# Side-chain swaps in a minibinder against a DsrE family protein

The starting design was a 93-residue minibinder that lay with its first and fourth helices, and the loops beside them, against a DsrE family protein from Candidatus Sysuiplasma superficiale. All structures and changes in binding were computed, and none was measured experimentally.

Target sequence: MMCLADVEGKKLLIVMTTGPEDPEKTYAPFYTAALSAAMEVDTSMYFLMHAPKLLKNGSAEQVKLKKGGTLKQFINMALEGGVKFYACEESLRSLCEIDPADVIEGVKIVGSSTLADLALEADSVLSF

Starting design: SLDDDPGVRMLEIARRITDKDKPTEKEIRKVEKELLEEIEKNFAPKDAKELKKELAEFIKAVRIPGASKRERRVAAMIFIYYVNQYPRKKDLQ

Binder helix 4 covered a largely hydrophobic patch that included target Tyr31, Ala34, Ala38, Phe74 and Met77. At either end of this patch, binder Arg73 formed a salt bridge with target Glu40, and binder Asn84 hydrogen-bonded to target Gln73. Helix 1 faced target Asn76 and Glu80, while the C-terminal loop ran along target Lys67 and Gly68. Each variant was made from, and compared with, the best design so far, termed the incumbent.

## Leu11→Trp

Leu11→Trp, in helix 1, was predicted to weaken binding greatly. Both side chains rested against target Glu80, but the hydrogen bonds from binder Arg15 to the Glu80 backbone and from binder Asp5 to target Asn76 disappeared. The bulky indole may have displaced its neighbours.

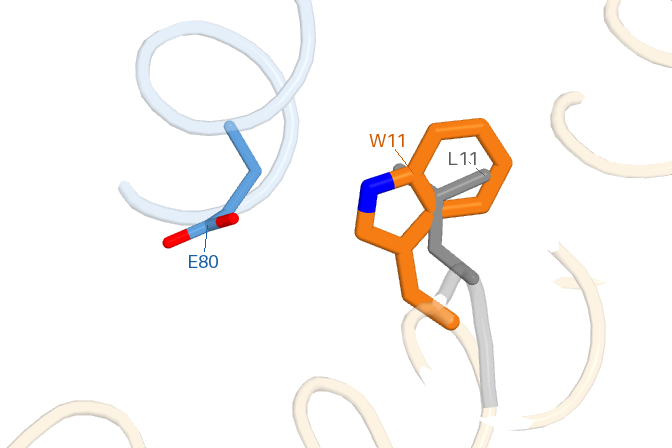
Leu11→Trp beside target Glu80, with the old side chain in gray, the new one in orange and the target in blue. Throughout, dashed lines are the polar contacts of just the one model drawn; a bond that most other predictions lack is treated as absent in the text.

## Ala75→Pro

With Ala75→Pro, in helix 4, predicted affinity was essentially unchanged. Neither residue made lasting contact with the target. Proline usually strains a helix, yet it was tolerated here, although binder Tyr86 lost its hydrogen bond to target Lys67.

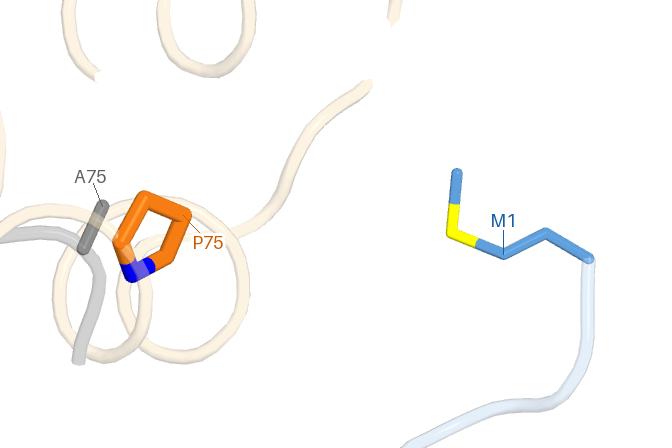
Ala75→Pro, shown with target Met1.

## Tyr81→His

Tyr81→His, in helix 4, left predicted affinity about where it was. Histidine lay against target Tyr31 and Phe74 as tyrosine had, suggesting that a smaller ring could serve equally. Hydrogen bonds to target Asn76 and Lys67 were lost elsewhere without evident cost.

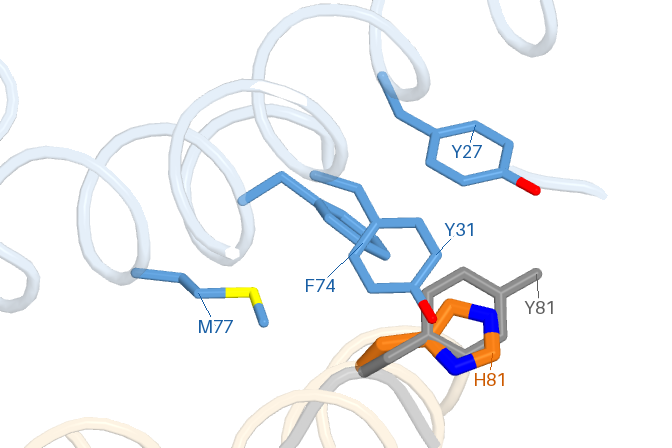
Tyr81→His among target Tyr27, Tyr31, Phe74 and Met77.

## Arg73→Tyr

Arg73→Tyr, in helix 4, gave a much lower predicted affinity. The salt bridge with target Glu40 gave way to contact with target Ala38, and binder Arg15 also lost its salt bridge with target Glu80. A neutral ring apparently could not replace the charge pair.

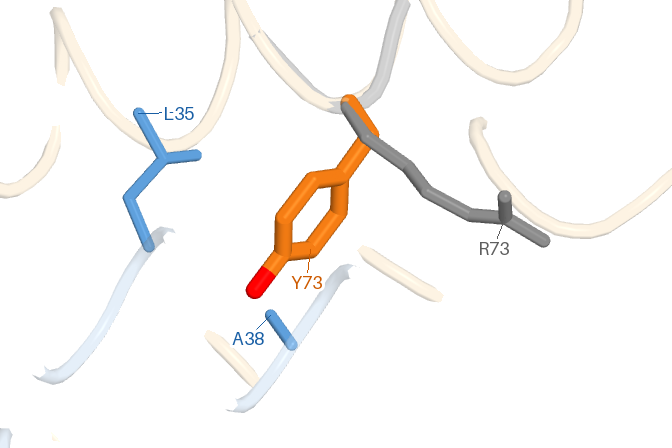
Arg73→Tyr near target Leu35 and Ala38, with the old binder superimposed on the new pose.

## Tyr81→Ala

Tyr81→Ala was predicted to strengthen binding, and this variant became the incumbent. Alanine still touched target Tyr31 but met target Met77 in place of Phe74. Binder Val74 also reached target Ala38, and the backbone of binder Ser1 hydrogen-bonded to target Glu105. A small, helix-favoring residue may have let helix 4 settle better on the hydrophobic patch.

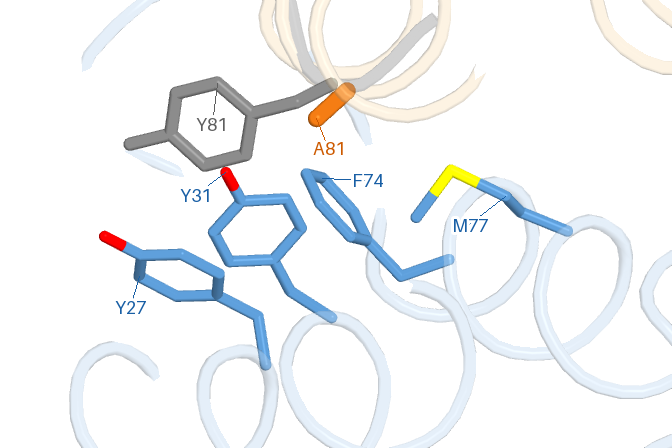
Tyr81→Ala with target Tyr27, Tyr31, Phe74 and Met77.

## Tyr86→Val

After Tyr86→Val, in the C-terminal loop, predicted affinity was lower. Valine kept the backbone hydrogen bond to target Gln73 but lost both the packing and the hydrogen bond that tyrosine made with target Lys67. It was probably too short to lie along the lysine, and it had no hydroxyl to offer.

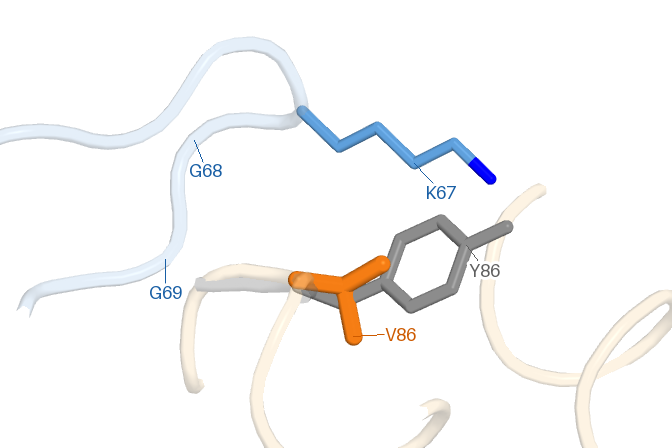
Tyr86→Val beside target Lys67, Gly68 and Gly69.

## Asp3→Glu

Asp3→Glu, in the N-terminal loop, made no appreciable difference to predicted affinity. Aspartate had sat near the similarly charged target Glu61, whereas glutamate had no persistent partner. Any repulsion relieved at this edge was presumably minor.

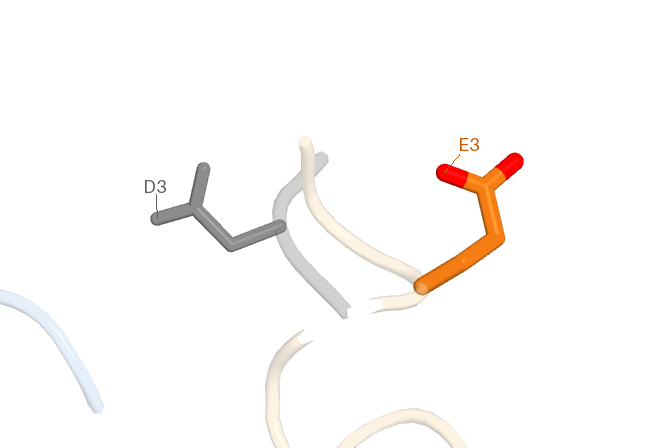
Asp3→Glu, with the old binder superimposed on the new pose and no target residue near enough to draw.

## Leu2→Met

Leu2→Met, in the same loop, was predicted to leave binding much as before. Leucine had touched target Leu79 and Glu80, and methionine touched target Asn76 and Leu79. The two hydrophobic side chains seemed interchangeable, and the incumbent kept leucine.

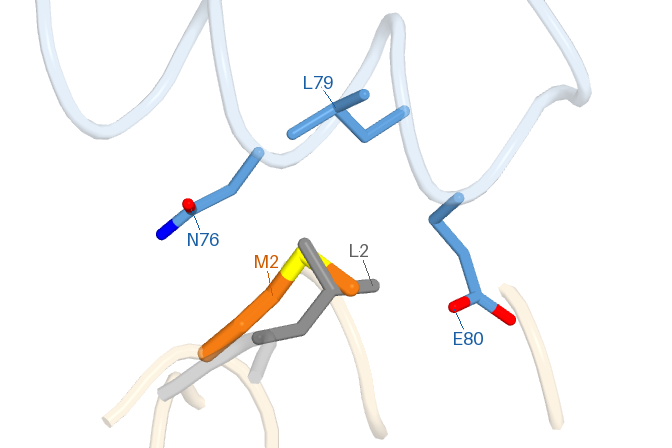
Leu2→Met against target Asn76, Leu79 and Glu80.

## Tyr86→Gln

Tyr86→Gln lowered predicted affinity sharply. Glutamine only grazed target Lys67, Gly68 and Gly69, and the backbone hydrogen bond to target Gln73 was gone. Binder Met77 also came away from target Ala34, Leu35 and Ala38, suggesting that the tyrosine helped hold helix 4 in position as well as its own loop.

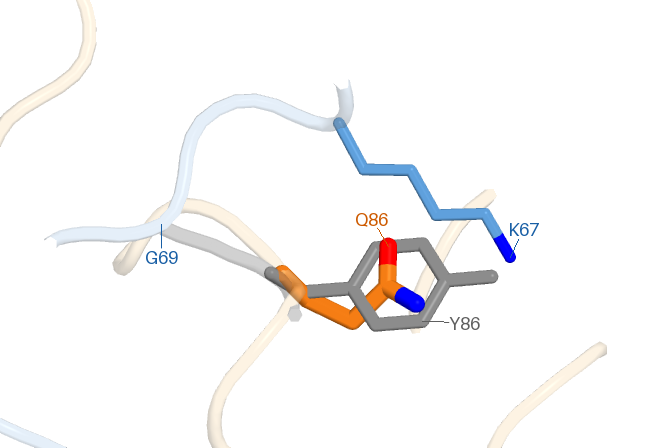
Tyr86→Gln near target Lys67 and Gly69.

## Arg73→Tyr on the Ala81 background

When Arg73→Tyr was repeated in the design carrying Ala81, predicted affinity was again far lower. As before, tyrosine exchanged the salt bridge with target Glu40 for contact with target Ala38. The losses elsewhere differed between the two variants, which pointed to the missing charge pair as the common cause.

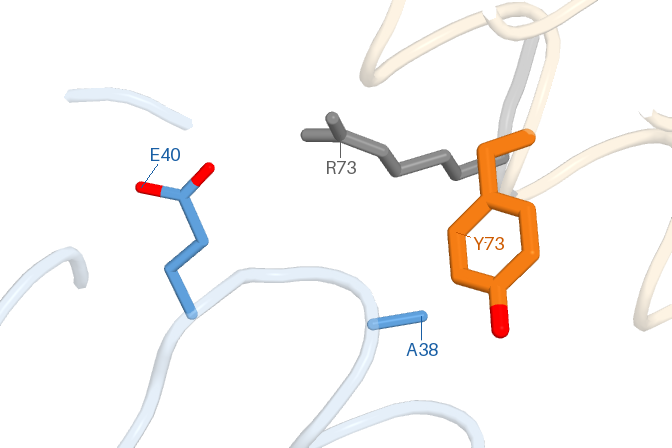
Arg73→Tyr with target Ala38 and Glu40.

## Glu12→Thr

Glu12→Thr, in helix 1, had little effect on predicted affinity. Glutamate had pressed against target Glu80, acid against acid, while threonine scarcely reached it. Removing the like charge was apparently not enough to help.

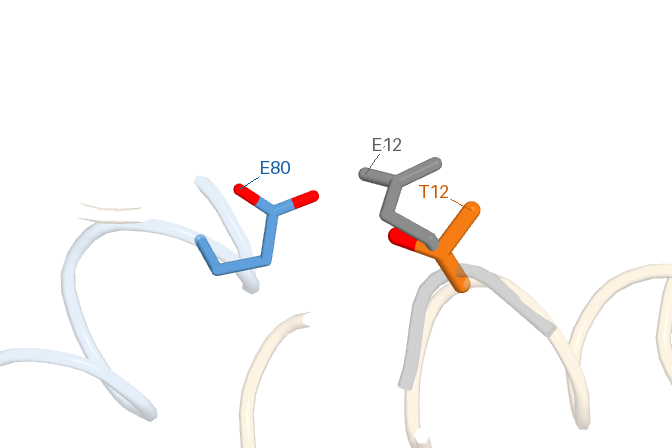
Glu12→Thr opposite target Glu80.

## Glu12→Arg

With Glu12→Arg, predicted affinity was higher, and the swap joined Ala81 in the incumbent. Arginine kept the contact with target Glu80 and replaced the like-charge pairing with a salt bridge. Binder Asp5 and Val8 regained their contacts with target Asn76, but they had also done so with threonine, so the new attraction was the likelier source of the gain.

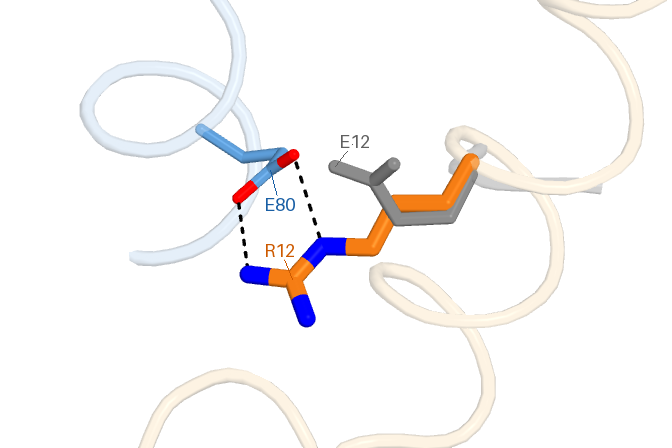
Glu12→Arg opposite target Glu80.

## Asp5→Glu

Asp5→Glu, in the N-terminal loop, was predicted to weaken binding. Aspartate had hydrogen-bonded to target Asn76, whereas glutamate merely brushed target Lys72, Gln73 and Asn76. Other variants had lost that bond without penalty, so the accompanying loss of the backbone hydrogen bond from binder Asn84 to target Gln73 may also have mattered.

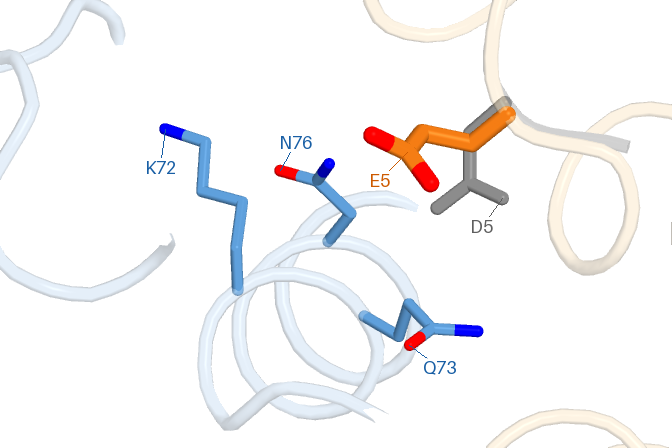
Asp5→Glu near target Lys72, Gln73 and Asn76.

## Asn84→Phe

Asn84→Phe, late in helix 4, caused a large fall in predicted affinity. The ring lay against target Gln73, Phe74 and Met77, but asparagine's hydrogen bonds with Gln73 vanished, as did the one from the backbone of binder Tyr86. Added hydrophobic surface seemed a poor substitute for this polar network.

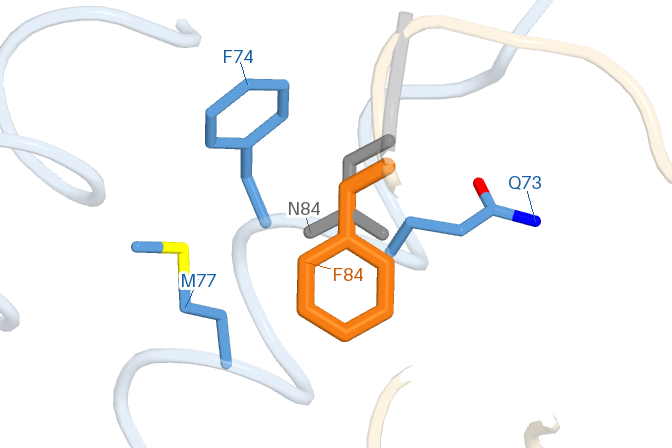
Asn84→Phe among target Gln73, Phe74 and Met77.

## Leu11→Lys

For Leu11→Lys, predicted affinity was lower than the incumbent's. Lysine retained leucine's contact with target Glu80, adding a salt bridge to it and a hydrogen bond to the backbone of target Met77. However, binder Arg15 lost its packing on Glu80 and its hydrogen bond to that residue's backbone. As with tryptophan here, disturbing Arg15 may have been the cost.

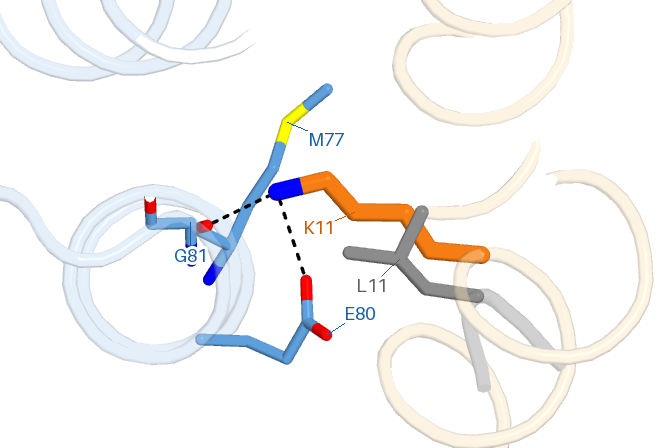
Leu11→Lys beside target Met77, Glu80 and Gly81.

## Ala81→Tyr

Ala81→Tyr, which restored the starting residue, left predicted affinity roughly level. Tyrosine again touched target Tyr31 and Phe74, giving up alanine's contact with target Met77. The earlier advantage of alanine was thus not evident once binder Arg12 was present, and the contacts did not explain why. The incumbent retained Ala81.

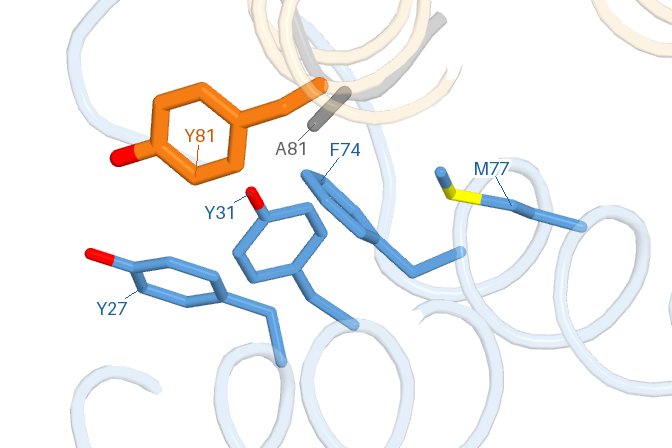
Ala81→Tyr with target Tyr27, Tyr31, Phe74 and Met77.

## Gln85→Met

Gln85→Met, at the end of helix 4, was predicted neither to strengthen nor to weaken binding appreciably. Methionine preserved the contact with target Lys67 and the backbone-to-backbone hydrogen bond with target Gly69, and also reached target Tyr27 and Phe74. The backbone may have mattered more here than the side chain.

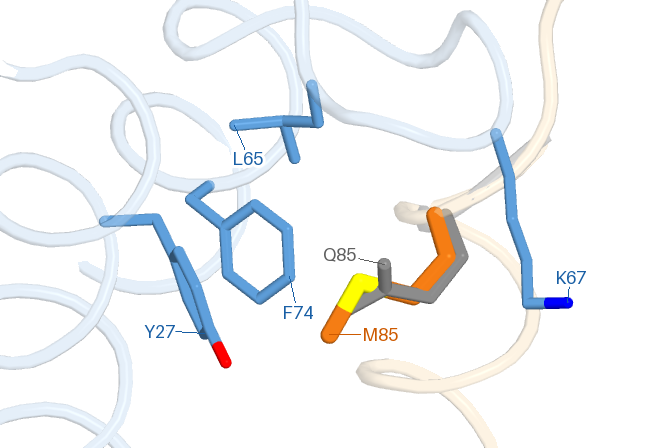
Gln85→Met among target Tyr27, Leu65, Lys67 and Phe74.

## Val8→Arg

Val8→Arg, in helix 1, was predicted to weaken binding substantially. Arginine stayed against target Asn76 and replaced valine's packing on target Glu80 with a salt bridge. The contacts did not account for so large a drop, although crowding of positive charge near binder Arg12 and Arg15 was one possibility.

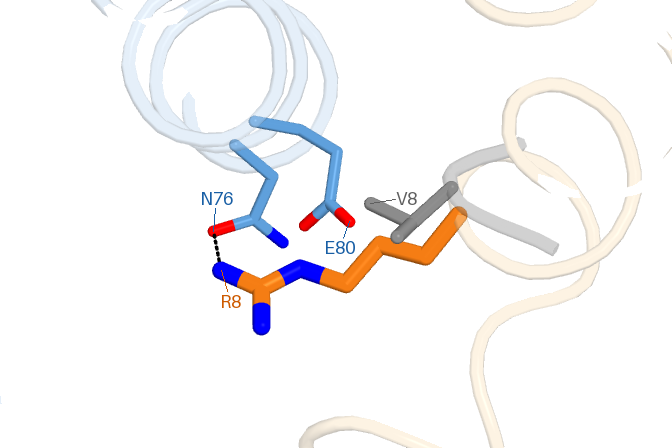
Val8→Arg beside target Asn76 and Glu80.

## The final design and the target's preferences

The best design was Glu12→Arg/Tyr81→Ala, whose predicted affinity was far higher than that of the starting design. Its interface was modelled with confidence.

Final design: SLDDDPGVRMLRIARRITDKDKPTEKEIRKVEKELLEEIEKNFAPKDAKELKKELAEFIKAVRIPGASKRERRVAAMIFIAYVNQYPRKKDLQ

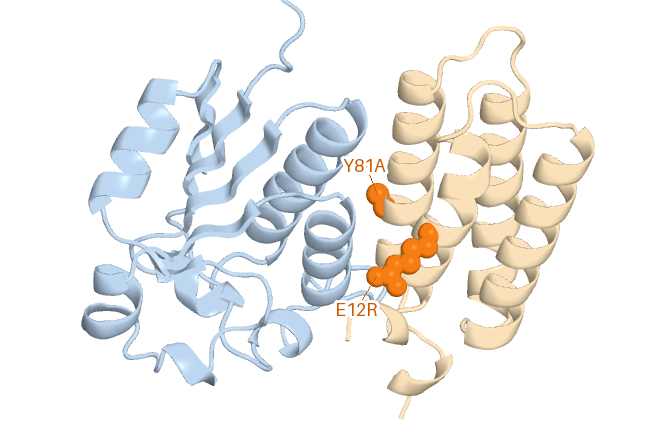
The whole final complex, with the target in pale blue, the binder in pale orange and the side chains from Glu12→Arg/Tyr81→Ala as orange spheres.

The predictions favored a binder that covered the target's hydrophobic patch and paired with the polar residues around it. On the binder, this meant arginine at position 73 for target Glu40, asparagine at 84 for target Gln73, and tyrosine at 86 along target Lys67, with aspartate preferred to glutamate at 5. Binder Met77 and Ile80 lay on the patch itself, though neither was varied. Position 81 accepted alanine, histidine or tyrosine, with alanine ahead only before Arg12 was introduced, and positions 2, 3, 75 and 85 tolerated the swaps tried.

Around target Glu80, the predictions favored arginine at binder position 12 alongside the existing Arg15, with modest aliphatic side chains at 8 and 11. They disfavored further positive charge at 8 or 11, large rings at 11, 73 or 84, and valine or glutamine at 86. A new salt bridge or extra packing did not by itself raise predicted affinity, particularly where existing hydrogen bonds were lost in exchange.